Designing a minibinder against an Rrf2 family regulator

The target was an Rrf2 family transcriptional regulator from Dictyobacter arantiisoli, or possibly one domain of that protein.

Target sequence: MPEQEDMMSIETSMGSGWFAVAVQALVVLARTEGNCSSSMIACSLKAHAVFLRRVMAQLVRSDIVEVREGRDGGYRLSRAAECITLADVYKAVHGVGALDLSPYEAHSDCTFTCRISAVMHAISNEVDEQVQITLTQHTIAQIVAKAL

The starting design was a 94-residue minibinder: SKKKKKKVKKTFELKDIDEKIAEEIIEDLILVLEEYLGGLTIEGPNELTSKSGRTITITYDGNKITVTISGKLDDDMLESIFKEFDEVIKYYAQ

The site on the target combined a helical surface, including S38, S39, V50, R53, R54 and A57, with a glycine-rich loop running from V67 to Y75. The binder approached it mainly with two helices. All structures and effects on binding described here came from computer prediction, so they are presumably reasonable estimates, but none was measured. Each trial applied one or two swaps to the current lead, initially the starting design, and was compared with it.

Trial 1 combined D28S and V88L and was predicted to be damaging. D28, in the binder's first helix, had packed against target V50 and formed a salt bridge with target R54, while V88, in the second helix, only grazed target V50 and R53. The variant could not be placed reliably on the target. Serine gave up the charge and leucine may have crowded the interface, but their effects could not be separated.

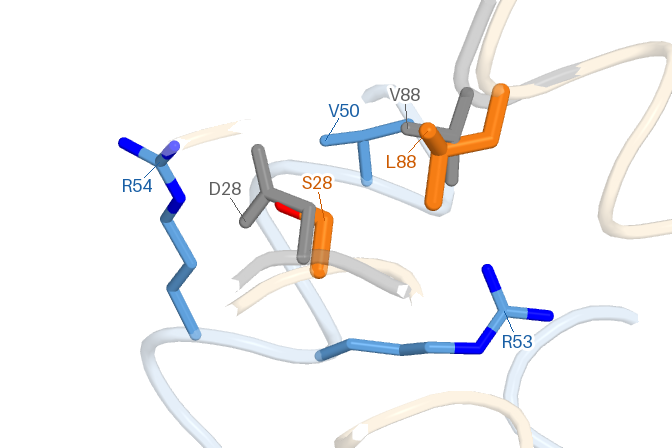
D28S and V88L near target V50, R53 and R54, with old side chains in gray, new ones in orange and target residues in blue. Only one of the repeated predictions is pictured each time, with dashes for its possible hydrogen bonds; a bond that most other predictions lack is treated as absent in the text.

In trial 2, E35R was predicted to diminish binding sharply. From the first helix, E35 had hydrogen-bonded to target S38, including its backbone, packed against target S38 and Y75, and formed a salt bridge with target R53. With arginine, no dependable binding arrangement emerged. A long cation was probably a poor match for a spot lined with hydrogen-bond donors and a positive charge.

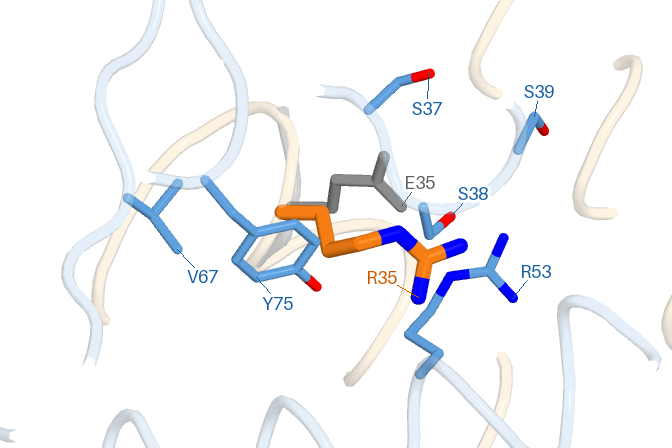
E35R, overlaid on the earlier design's pose, near target S38, R53 and Y75.

Trial 3 tested E84K, and the predicted effect was strongly negative. E84, in the binder's second helix, had made a hydrogen bond to target S39 and another salt bridge to target R53. The lysine variant's position was uncertain, plausibly because its positive charge was repelled by that arginine.

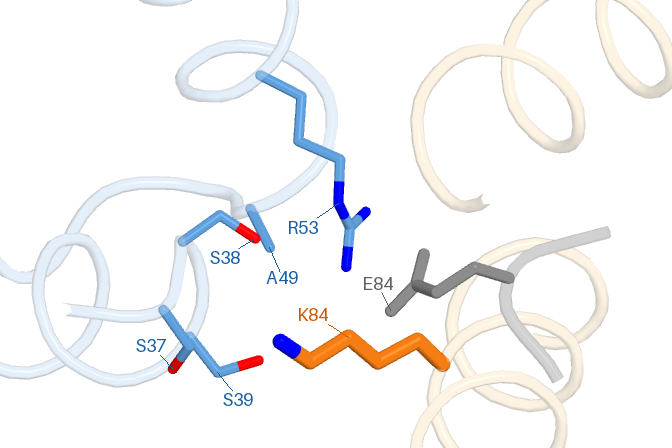
E84K beside target S39, A49 and R53.

The swap in trial 4, L31I, was predicted to be highly damaging. L31 had nestled against target R53, R54 and A57 from the first helix, and its replacement left no convincing complex. Isoleucine is the same size as leucine but branches closer to the backbone, so this patch seemed to require a particular shape as well as a nonpolar side chain.

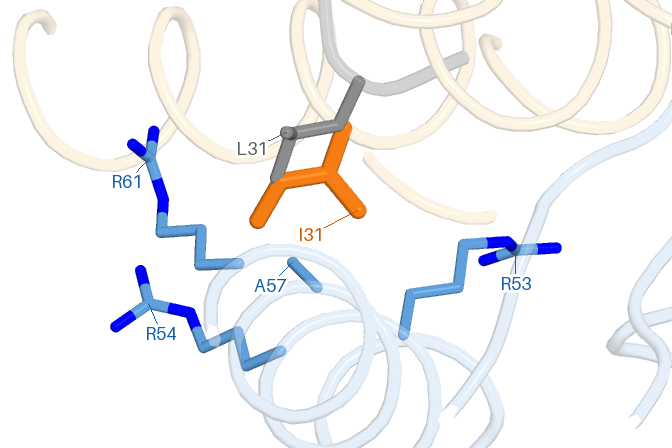
L31I against target R53, R54 and A57.

Trial 5 paired E35D with Y36E, for a large predicted loss of binding and no reliable placement. Aspartate kept the charge at binder position 35 but, being one carbon shorter, may have failed to reach target S38 and R53. Binder Y36 had only brushed target E69 and G70, and a glutamate there could have been repelled by E69. Either swap might have been responsible.

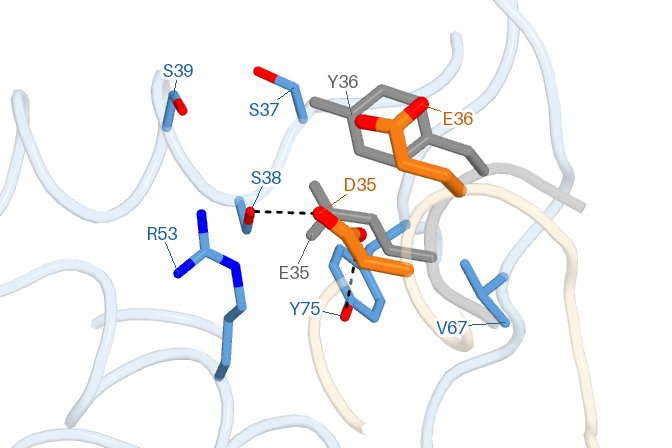
E35D and Y36E, with target S38, R53, V67 and Y75.

In trial 6, Y91R had a strongly negative predicted effect. The ring of Y91, near the end of the second helix, had rested on target H48 and V50. The arginine variant found no well-defined position, which suggested that a flexible, charged side chain could not stand in for that broad aromatic surface.

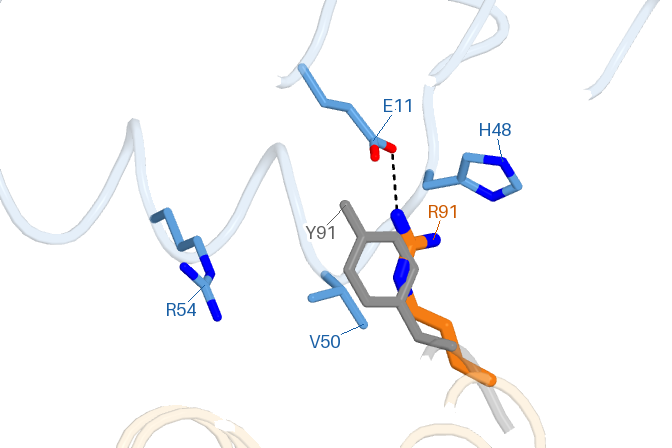
Y91R beside target E11, H48, V50 and R54.

Trial 7 introduced R54D into the binder's fourth strand and was predicted to diminish binding. The binder's R54 had formed a salt bridge with target E69. Aspartate presumably turned that attraction into repulsion, although the modelled complex was too uncertain to show it.

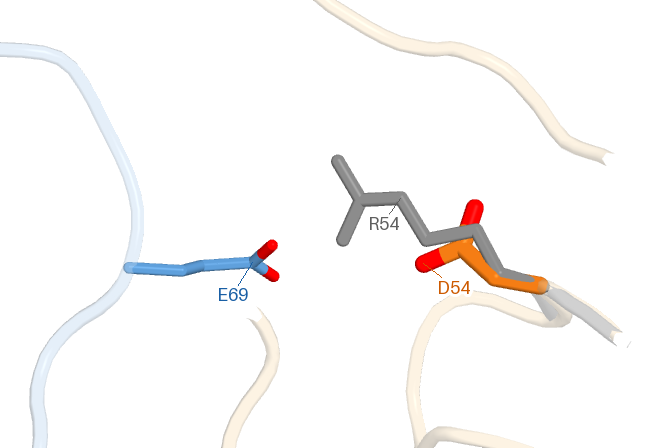
Binder R54D, overlaid on the earlier design's pose, near target E69.

Trial 8 tried E35Q, which was predicted to be damaging, though less so than arginine at this position. Here too the binder could not be located with confidence. Glutamine retains the length of glutamate and can still form hydrogen bonds, so the result pointed to the negative charge, and its pairing with target R53, as important.

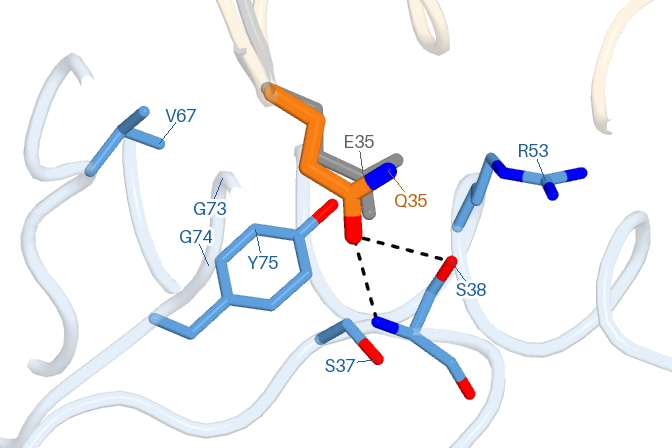
E35Q among target S38, R53, G74 and Y75.

In trial 9, E84N was predicted to boost binding. Where glutamate had engaged both S39 and R53 of the target, asparagine simply hydrogen-bonded to R53. Elsewhere, binder E87 gained a salt bridge to target R53, and the backbone of binder E35 gained a hydrogen bond to that of target G74. A shorter, neutral side chain may have let the binder settle more favorably, without the repulsion expected from lysine. This variant became the current lead.

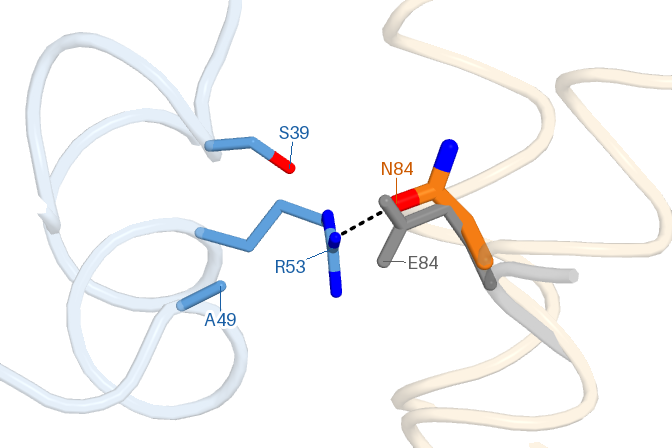
E84N beside target S39, A49 and R53.

Trial 10 added G39P and Y92N, and the predicted effect was positive. In a binder loop, G39 had made no lasting contact, whereas proline packed against target V67 and may also have stiffened the loop. In the second helix, N92 preserved the hydrogen bond that Y92 had made to target R54. Binder E35 now touched target G73, and binder Y36 formed a backbone-to-backbone hydrogen bond with target G70, while the salt bridge from binder E87 disappeared. A closer fit to the target loop was a plausible explanation, but neither swap could be credited alone. Both were carried into the current lead.

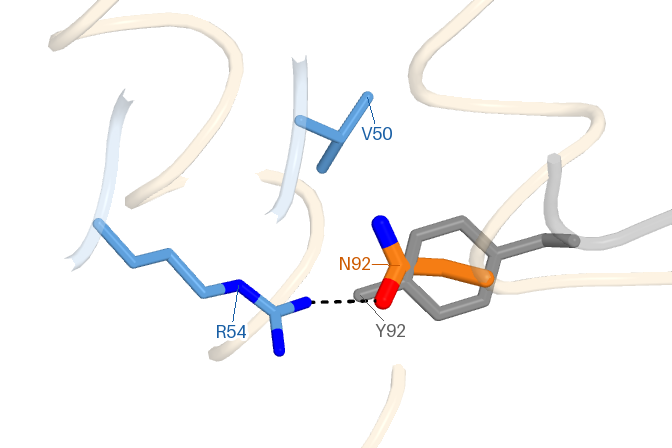
Y92N near target V50 and R54.

Trial 11 made the swap D76L, which was predicted to be advantageous. D76, in the second helix, had had no consistent partner on the target. Leucine packed against target R71, and binder E35 gained packing against target G74. An arginine has a nonpolar stalk beneath its charged tip, and covering that surface probably helped more than an acid that never paired steadily with it. The current lead now included L76.

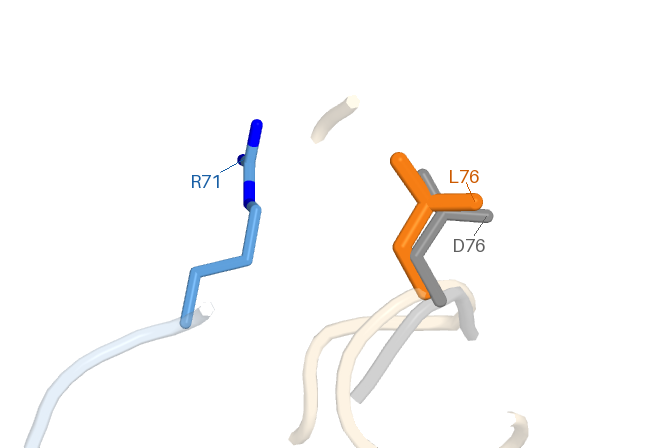
D76L next to target R71.

In trial 12, G38D together with N84E was predicted to diminish binding greatly. Binder G38 had lain in slight contact with target V67, R68 and E69, and aspartate brought a negative charge close to E69. Glutamate at binder position 84 recovered its original bonds to target S39 and R53, but binder E35, Y36 and P39 lost contacts with target G74, G70 and V67, respectively. Repulsion may have pushed the loop away, although undoing the favorable swap of trial 9 could also have contributed.

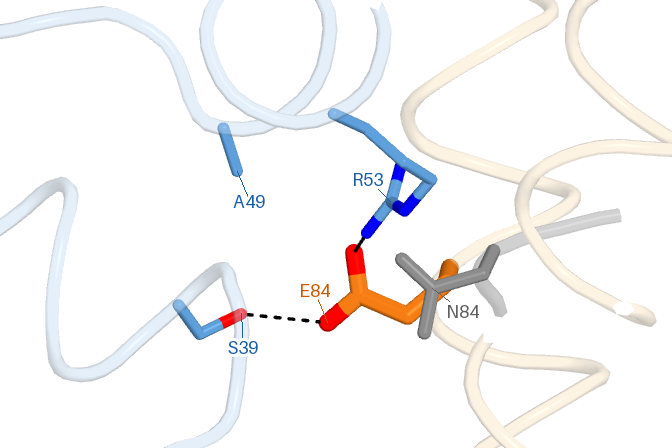
N84E beside target S39, A49 and R53.

Trial 13 combined E13D and S50D, with a strongly negative predicted effect. These positions, in the binder's first and third strands, made no sustained target contact before or after. Nevertheless, binder S52 lost its hydrogen bond to target E69, and binder E35 and D74 lost packing against target G74 and R71, respectively. Direct contacts did not explain the result. Aspartate is often unfavorable in strands, so a disturbance of the binder's sheet was one possibility.

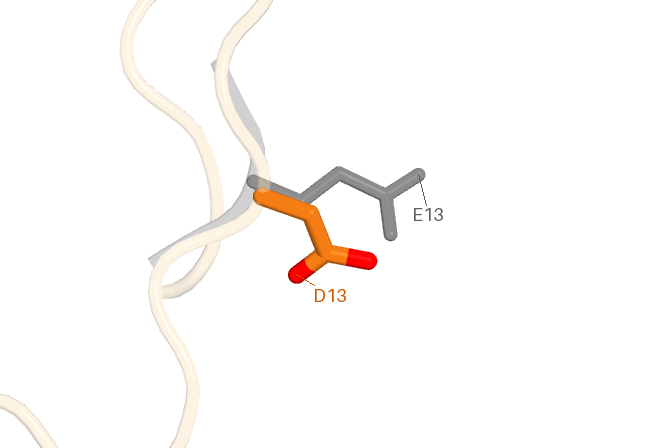
E13D, with no target residue close enough to be drawn.

The swaps of trial 14, E24Q and S52K, were predicted to be tolerated, leaving binding about the same. Binder E24 had had no regular target contact, while Q24 packed against target R54. In a binder loop, K52 traded the serine's hydrogen bond to target E69 for packing, with no salt bridge despite the opposite charges. Binder E35 also lost its packing against target G74. Gains and losses may have cancelled, and the current lead was kept unchanged.

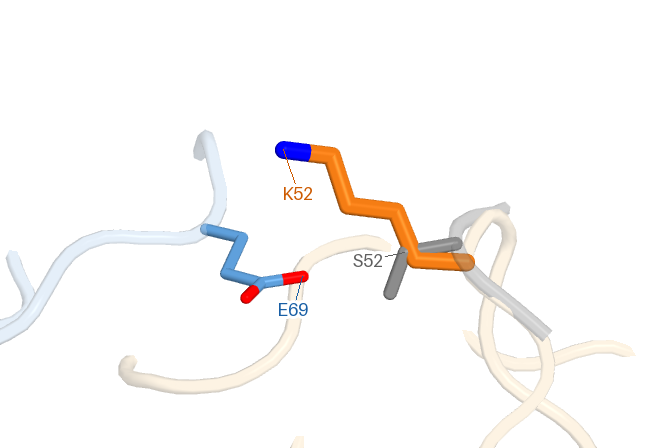
S52K beside target E69.

Trial 15 brought together S1Y and E35Q and was predicted to be severely damaging, with no trustworthy complex. S1, at the binder's N-terminus, had made a backbone hydrogen bond to target R71. Binder E35 had by then added contacts with target G73 and G74 to its original network. Since E35Q alone had been unfavorable in trial 8, the lost charge was a likely cause, though the bulky tyrosine may have added to it.

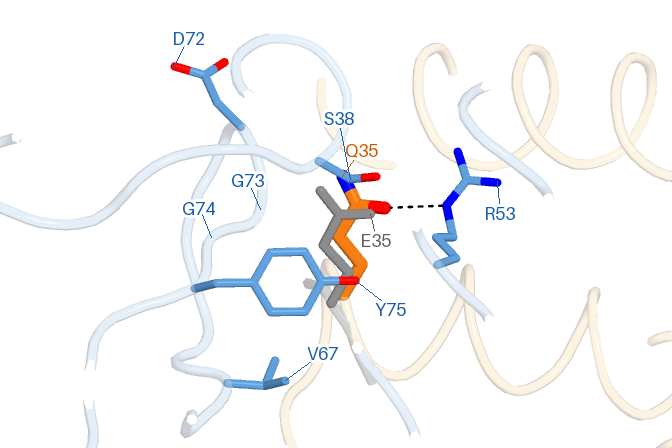
E35Q among target S38, R53, G73, G74 and Y75.

The best design overall came from trial 11 and carried G39P, D76L, E84N and Y92N. It had a confidently modelled interface and was predicted to bind far better than the starting design.

Final sequence: SKKKKKKVKKTFELKDIDEKIAEEIIEDLILVLEEYLGPLTIEGPNELTSKSGRTITITYDGNKITVTISGKLDDLMLESIFKNFDEVIKYNAQ

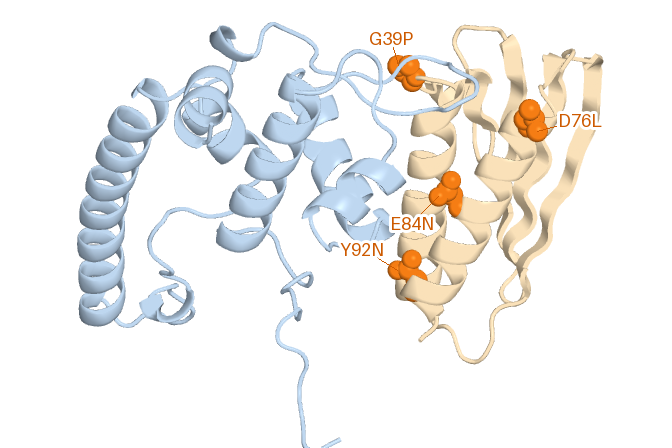
The final complex, with the target in pale blue, the binder in pale orange and side chains that differ from the start as orange spheres.

Against this target, the predictions favored a binder that held the helical surface while fitting closely along the neighboring loop. On the helical side, they favored glutamate at binder position 35 for target S38 and R53, leucine at 31 for target R53, R54 and A57, and tyrosine at 91 for target H48 and V50. A small, neutral hydrogen-bonding residue, asparagine, was preferred at 84. Aspartate at 28 and asparagine at 92 both engaged target R54, though neither was tested in isolation.

Along the loop, the predictions favored arginine at binder position 54 opposite target E69 and leucine at 76 against target R71, with proline at 39 on target V67 supported as part of a pair. They disfavored positive charges facing target R53, acids near target E69, neutralizing binder E35, and changing the branching of binder L31. Shortening binder E35 and placing aspartates in the binder's strands also looked risky, although that evidence came from paired swaps.